# Designing a minibinder against a bacterial coiled coil protein

The target is a bacterial coiled coil domain-containing protein.

Target sequence: MDSKEAYKQKLNAQIKEWNAQINLLNAKIENKGADMKLKYSKELDALKEKQDDVLQKIKELDESTTENWEKIKVTADQMLSDLKTGLNNAISRLK

Starting binder sequence: SSSSGETEEQRRERRRFRRAKRLLLRIARAIVRILTLLRRLIEAYQDPDSTKAEKRRIKRQIQRAQRRATRLFRRLIDVIDE

The predicted pose of the binder on its target:
């Protein structure tokens, strides 16, 4: 299997994991219901922070003088990583 | 003018790269929307006035945004592969 196929398989696996994390967070939010305290505003802030990180990375790519495929791949990887980190933090705090 | 020294192959490759960049921007917007909707869902569960129907509506919007982001990622993979 060449490196192109390995990269595609890696991205597909990460997308599946990401969607599962969103579904888990959804379920935890529902499970907490009215028990969610205002102090979980840190979860909201953490999600907003990763949102802003993603937008900043895309802005940097859009403004870049260099057009190369490696930059596209790295940016996609970083977006998924940032999203996973934000989701994991929110999931763990909604025990 | 069009005489930048580029071949047709090079122009095609640059258009492919630009399409990949545009897809990445669309993916970022879809991710931003998913995160926004998750935050709204948290807020809805905190709000005693929020209805069950509103929470279901937000959940459906999240699912649609997830499917959109997944489709856009797969398109990006295909463009990079080409």
């Amino acid at each position: 299997m060449d490196s192109k196929e390995a990269y595609k398989q890696k991205l597909n696996a990460q997308i599946k994991e990401w969607n599962a994390q969103i579904n888990l967070l959804n379920a935890k939010i529902e499970n907490k219901g009215a028990d969610m305290k205002l102090k979980y505003s840190k979860e909201l802030d953490a999600l907003k922070e990763k949102q802003d990180d993603v937008l900043q990375k895309i802005k940097e790519l859009d403004e870049s003088t260099t057009e190369n495929w490696e930059k596209i791949k790295v940016t996609a990887d970083q977006m998924l990583s940032d999203l996973k980190t934000g989701l994991n933090n929110a999931i763990s705090r909604l025990k | 003018s069009s005489s930048s020294g580029e071949t047709e192959e090079q122009r095609r490759e640059r258009r492919r790269f630009r399409r990949a960049k545009r897809l990445l921007l669309r993916i970022a917007r879809a991710i931003v929307r998913i995160l926004t909707l998750l935050r709204r869902l948290i807020e809805a569960y905190q709000d005693p006035d929020s209805t069950k129907a509103e929470k279901r509506r937000i959940k459906r919007q999240i699912q649609r945004a997830q499917r959109r982001a997944t489709r856009l990622f797969r398109r990006l993979i295909d463009v990079i592969d080409e």

Nothing here was tested at the bench: all structures and effects on binding are computed predictions.

## Candidate 1

With Glu13Lys, Gln46Leu and Phe73Thr, the binder ranks worse than the starting design. Glu13 hydrogen-bonds to target Trp69, whereas lysine finds no steady partner. Leu46 cannot repeat glutamine's hydrogen bond to the target's Lys37 backbone. Phe73 lies against target Ile15, Trp18 and Leu80, but the smaller threonine reaches only Ile15. Any of these losses could contribute, and the starting design remains the current lead.

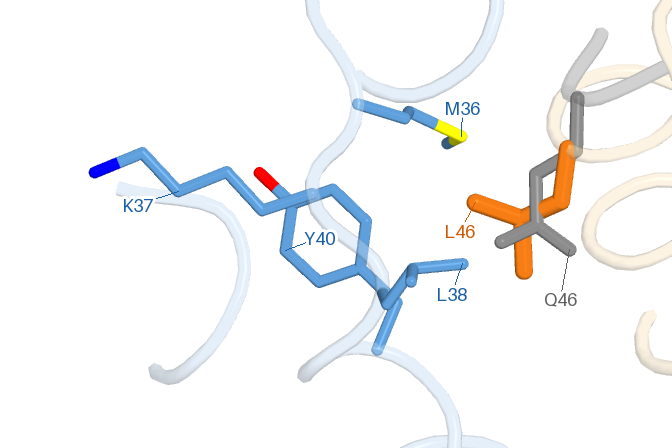
Gln46Leu beside target Met36, Lys37 and Tyr40, with the old side chain gray, the new one orange and target residues blue. Only one of the repeated predictions is pictured each time, with dashes for its possible hydrogen bonds; the text counts only contacts that most of the models share.

## Candidate 2

Ala28His, Ile31Leu and Ile77Leu together greatly improve predicted binding. In the first helix, Ala28 hardly reaches the target; histidine spans the gap, resting against target Gln51 and Leu55 and hydrogen-bonding to Asp52 and the Gln51 backbone. Leu31 keeps target Trp18 and Met79 but loses Leu83, while Leu77, in the second helix, adds target Tyr7. Histidine offers a plausible explanation, though its share is not isolated. All three changes are carried forward in the new lead.

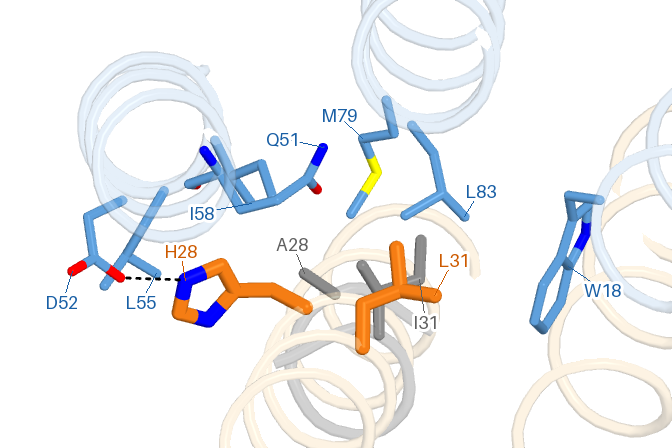
Ala28His and Ile31Leu among target Trp18, Gln51, Asp52, Leu55 and Met79.

## Candidate 3

Combining Ala20Leu, Tyr45Arg and Leu76Ser gives a binder that ranks far worse than the current lead. No reliable binding arrangement emerges, so only the old contacts offer clues. Ala20 sits against target Trp69 and Ile72, where leucine may be too bulky. Tyr45 covers target Ile29, Glu30 and Gly33, a surface that may suit a ring better than arginine. Leu76 only grazes the target, but serine could weaken the binder's own helix.

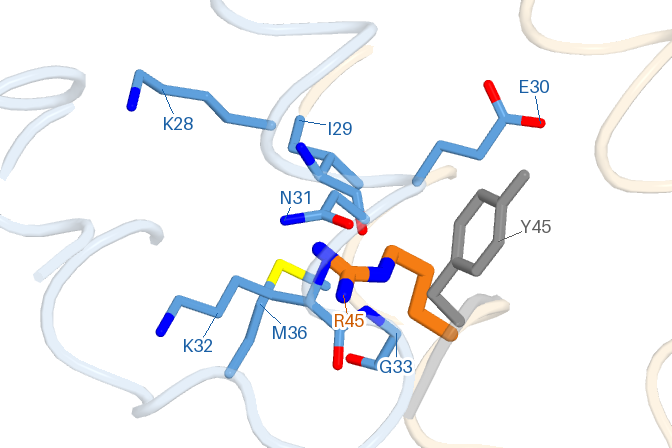
Tyr45Arg, overlaid on the earlier design's pose, near target Ile29, Glu30 and Gly33.

## Candidate 4

Thr70Asp comes out behind in the prediction. In the binder's second helix, threonine both touches target Ile15 and hydrogen-bonds to target Asn19. Aspartate makes little contact with either. It lacks threonine's methyl and hydroxyl groups, and its charge probably suits this partly hydrophobic spot poorly.

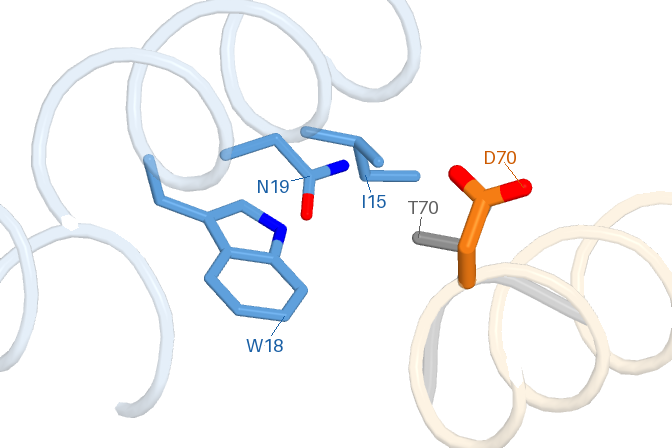
Thr70Asp beside target Ile15, Trp18 and Asn19.

## Candidate 5

Gln66Leu sharply reduces predicted binding. The glutamine amide hydrogen-bonds to target Asn19, through both side chain and backbone, and to Asn23. Leucine keeps contact with target Ile22 and adds Trp18, but its side chain cannot form hydrogen bonds. Although binder Gln63 now bonds to target Asn23, neither that nor the added packing appears to replace the original network.

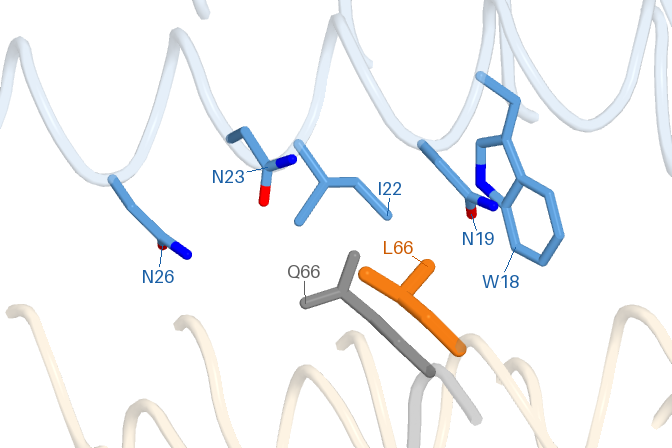
Gln66Leu near target Trp18, Asn19, Ile22 and Asn23.

## Candidate 6

A binder carrying Tyr45Phe, Gln46Asp and Leu77Ile is predicted to bind worse. Without the hydroxyl, the ring at position 45 retains target Ile29 and Glu30 but loses Gly33. Ile77 gives up target Tyr7. Asp46 forms a salt bridge with target Lys37, which glutamine only brushes, yet the combination still falls short. The current lead stands.

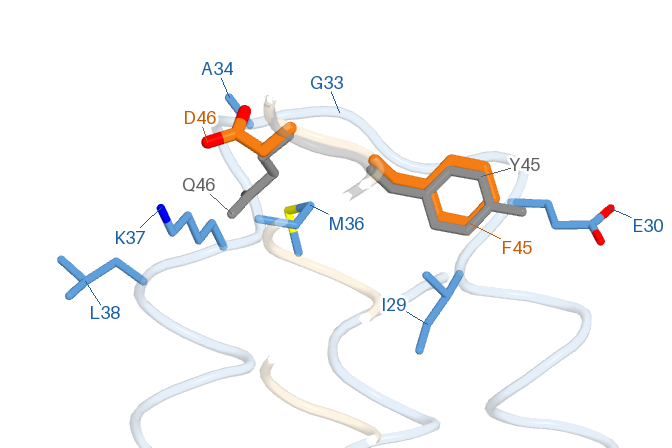
Tyr45Phe and Gln46Asp near target Ile29, Glu30, Gly33 and Lys37.

## Candidate 7

Lys59Thr leaves predicted binding essentially unchanged. Lysine, in the binder's second helix, forms a salt bridge with target Glu30; the shorter threonine merely skims target Asn26. The ion pair seems to add little, as is common when water competes for both charges. The current lead keeps Lys59.

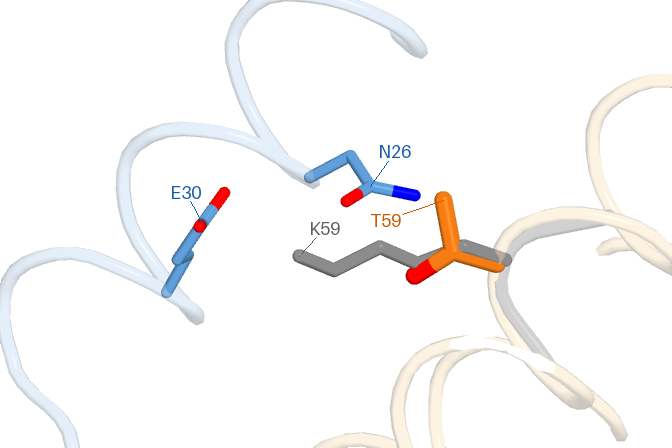
Lys59Thr near target Asn26 and Glu30.

## Candidate 8

With Leu25Tyr, Leu35Ile and Leu38Ile, the design ranks about level with the current lead. Tyr25 extends beyond target Ile58 to Leu55 and Lys59 and hydrogen-bonds to Asp62. Both isoleucines preserve the leucines' hydrophobic contacts and add target Leu44, with Ile38 also reaching target Ile22. Meanwhile, binder Phe17 and Arg18 lose contact with target Glu63. Gains and losses may cancel, and the changes are not kept.

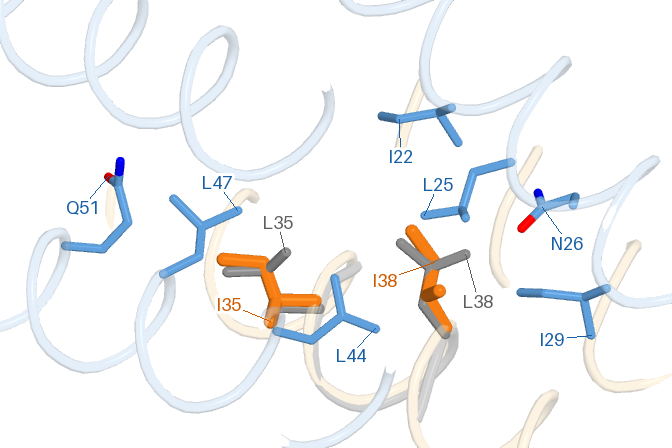
Leu35Ile and Leu38Ile among target Ile22, Leu25, Leu44 and Leu47.

## Candidate 9

Lys21Tyr, Leu31Tyr and Gln66His put the binder far behind in the prediction. Tyr21 loses lysine's salt bridge to target Glu63 and its hydrogen bond to the target's Leu61 backbone. The bulky Tyr31 trades target Trp18 for Gln51 and Leu83. His66 still bonds to target Asn19, but no longer to its backbone or to Asn23. That loss echoes Gln66Leu, although all three changes may share responsibility.

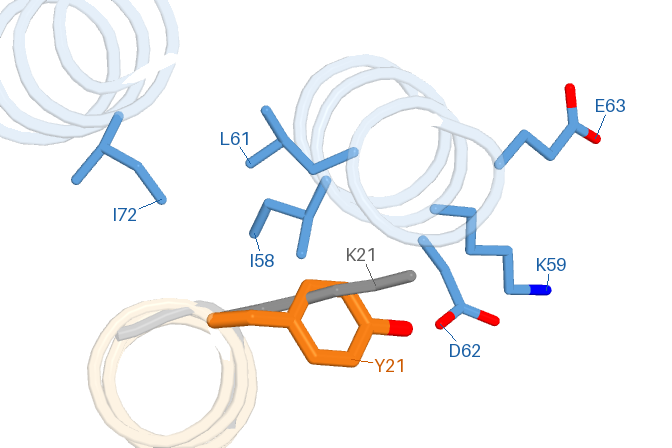
Lys21Tyr beside target Ile58, Leu61, Asp62 and Glu63.

## Candidate 10

Leu24Lys is predicted to bind far worse. From the binder's first helix, leucine nestles among target Ile58, Ile72, Thr75 and Ala76. With lysine, the model cannot place the binder with confidence. The likely reason is the cost of stripping water from a charged group to fit it into a largely hydrophobic pocket.

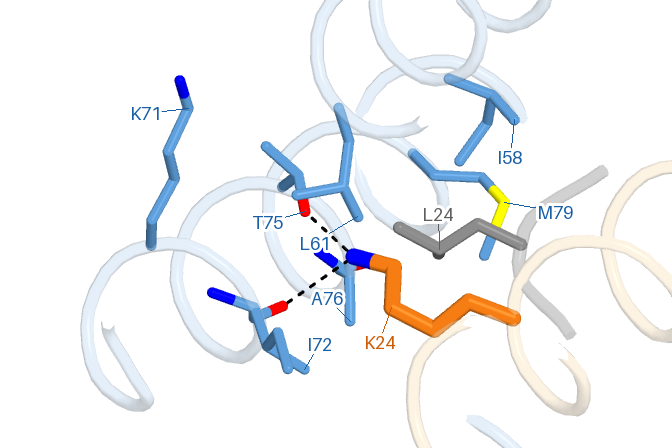
Leu24Lys among target Ile58, Ile72, Thr75 and Ala76.

## Candidate 11

Phe73Met ranks worse. Methionine touches the same target residues as phenylalanine, Ile15, Trp18 and Leu80, so the contacts alone do not explain the result. A rigid, flat ring may fill this patch better than a flexible chain.

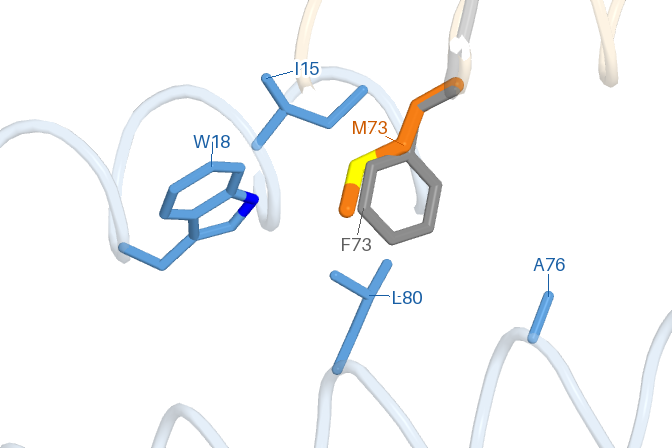
Phe73Met against target Ile15, Trp18 and Leu80.

## Candidate 12

After Leu25Arg, predicted binding is about the same. Arginine preserves leucine's contact with target Ile58 and adds a salt bridge to Asp62, while binder Phe17 and Arg18 again lose target Glu63. Unlike its neighbor at 24, this position seems open enough to accommodate a charge. The current lead retains leucine.

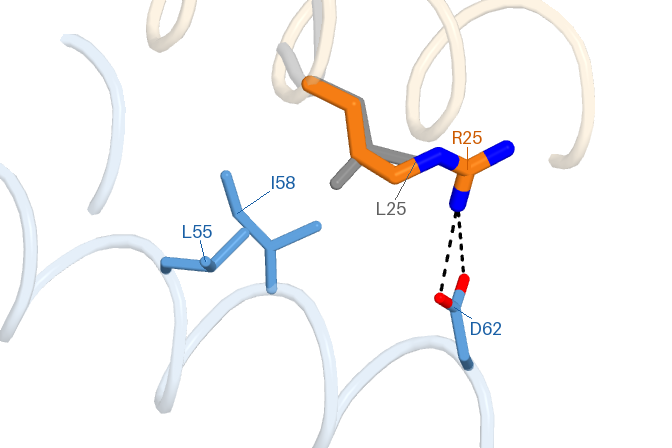
Leu25Arg near target Leu55, Ile58 and Asp62.

## Candidate 13

Glu6Leu comes out ahead in the prediction. The position lies in a loop near the binder's amino terminus, and neither residue contacts the target steadily. Elsewhere, binder Arg39 gains contact with target Ser41, and binder Lys21 loses its salt bridge to target Glu63. These shifts do not clearly account for the improvement. Leu6 is carried forward in the new lead.

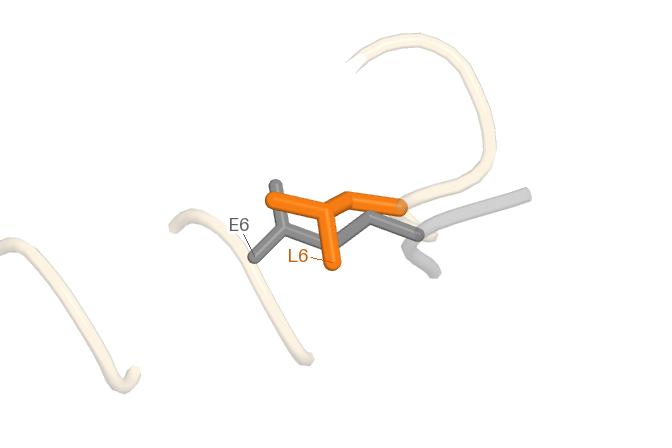
Glu6Leu, with no target residue close enough to be drawn.

## Candidate 14

Ile42Val, Phe73Leu and Leu77Ile together reduce predicted binding. Val42 keeps target Ile29 and Met36 but exchanges Ser41 for Tyr40. Leu73 loses target Trp18, and Ile77 once more loses target Tyr7. The result fits a preference for a ring at 73, without separating that effect from the others.

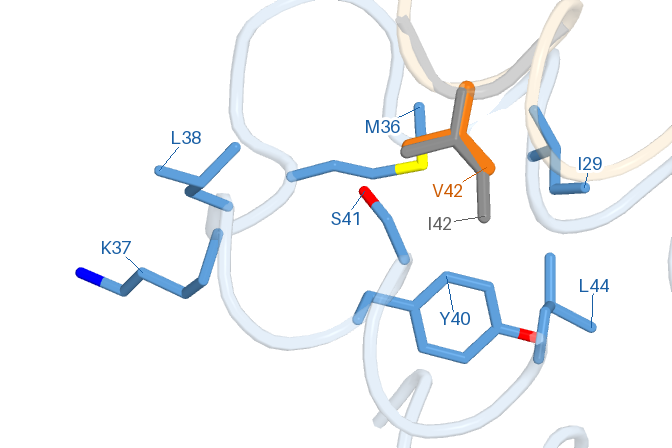
Ile42Val near target Ile29, Met36, Tyr40 and Ser41.

## Candidate 15

The set Thr36Ala, Tyr45Phe and Gln46Asp ranks worse than the current lead. Ala36 gives up only a faint contact with target Lys48. Phe45 loses tyrosine's reach to target Gly33 and Met36, while Asp46 pairs with target Lys37 but loses Leu38. Phe45 and Asp46 also appear together in candidate 6, which casts suspicion on the pair but cannot single out either.

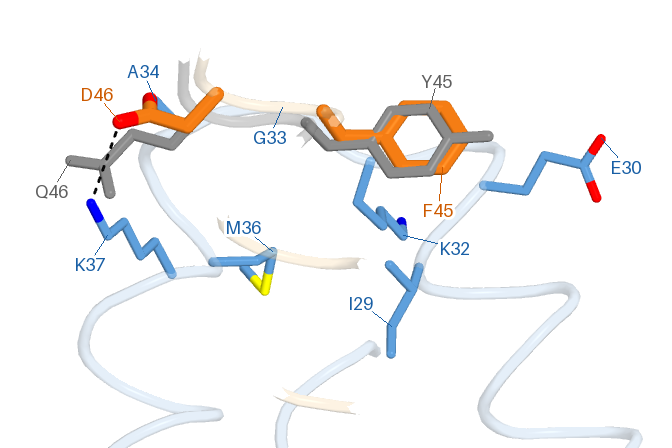
Tyr45Phe and Gln46Asp beside target Ile29, Gly33, Met36 and Lys37.

## Candidate 16

With Arg16Ala, the binder is predicted to bind worse. Both residues touch target Trp69 from the first helix, but arginine's long, positively charged side chain may engage the aromatic ring better than a methyl group can. Farther along, binder His28 also loses its hydrogen bond to target Asp52, so the effect may not be purely local.

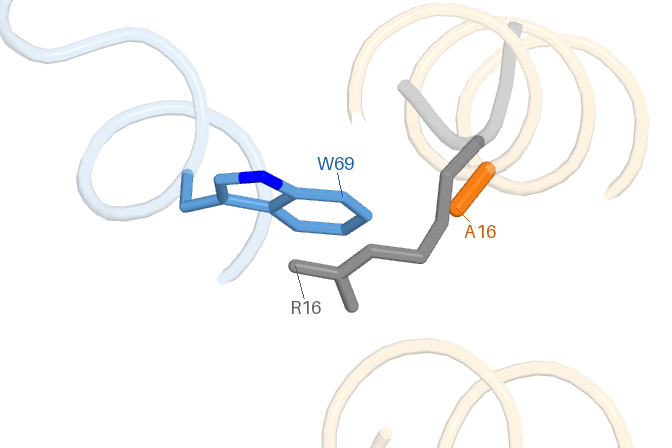
Arg16Ala beside target Trp69.

## Candidate 17

Predicted binding is reduced by Leu31Met. Leucine in the current lead touches target Trp18, Met79 and Leu83, and so does methionine, leaving no obvious local explanation. The compact, branched side chain may simply fit better. Binder Arg39 and Ile42 also lose contact with target Ser41.

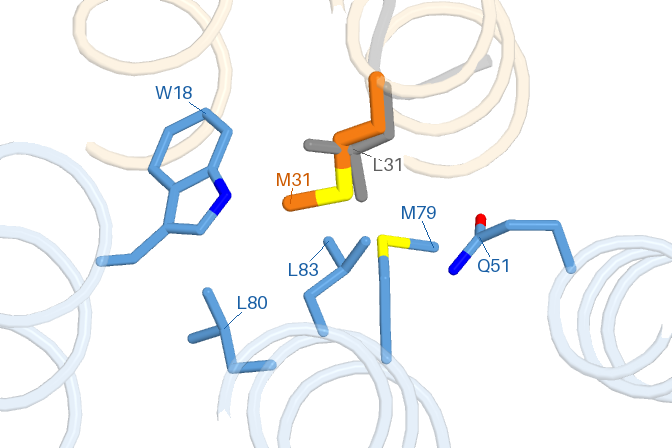
Leu31Met among target Trp18, Met79 and Leu83.

## The final design

Candidate 13 is the best overall. It carries Glu6Leu, Ala28His, Ile31Leu and Ile77Leu, ranks far better than the starting design, and has a confidently predicted interface.

Final binder sequence: SSSSGLTEEQRRERRRFRRAKRLLLRIHRALVRILTLLRRLIEAYQDPDSTKAEKRRIKRQIQRAQRRATRLFRRLLDVIDE

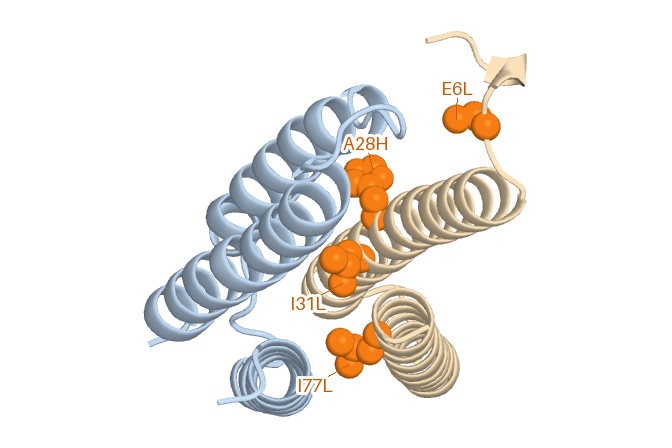
The final complex, with the target pale blue, the binder pale orange and the side chains that differ from the start as orange spheres.

## What this target wants from a binder

The predictions favor hydrophobic packing from both binder helices. Leu24 fills the pocket formed by target Ile58, Ile72 and Ala76, while Leu31 and the aromatic Phe73 meet target Trp18. Methionine is a poorer substitute at both 31 and 73.

They also favor well-placed polar groups: the Gln66 amide for target Asn19 and Asn23, the Thr70 hydroxyl for Asn19, and the long Arg16 side chain against target Trp69. His28, facing target Gln51 and Asp52, and Leu77, reaching target Tyr7, belong to the largest predicted gain, though neither is tested alone. Support for Tyr45 likewise comes only from combined changes, and the benefit of Leu6 remains unexplained.

The changes to avoid, according to the predictions, are those that put a charge at 24 or 70 or remove the hydrogen bonds at 66. Binder positions 25 and 59 are more tolerant: gaining or losing a salt bridge there makes little difference to predicted binding.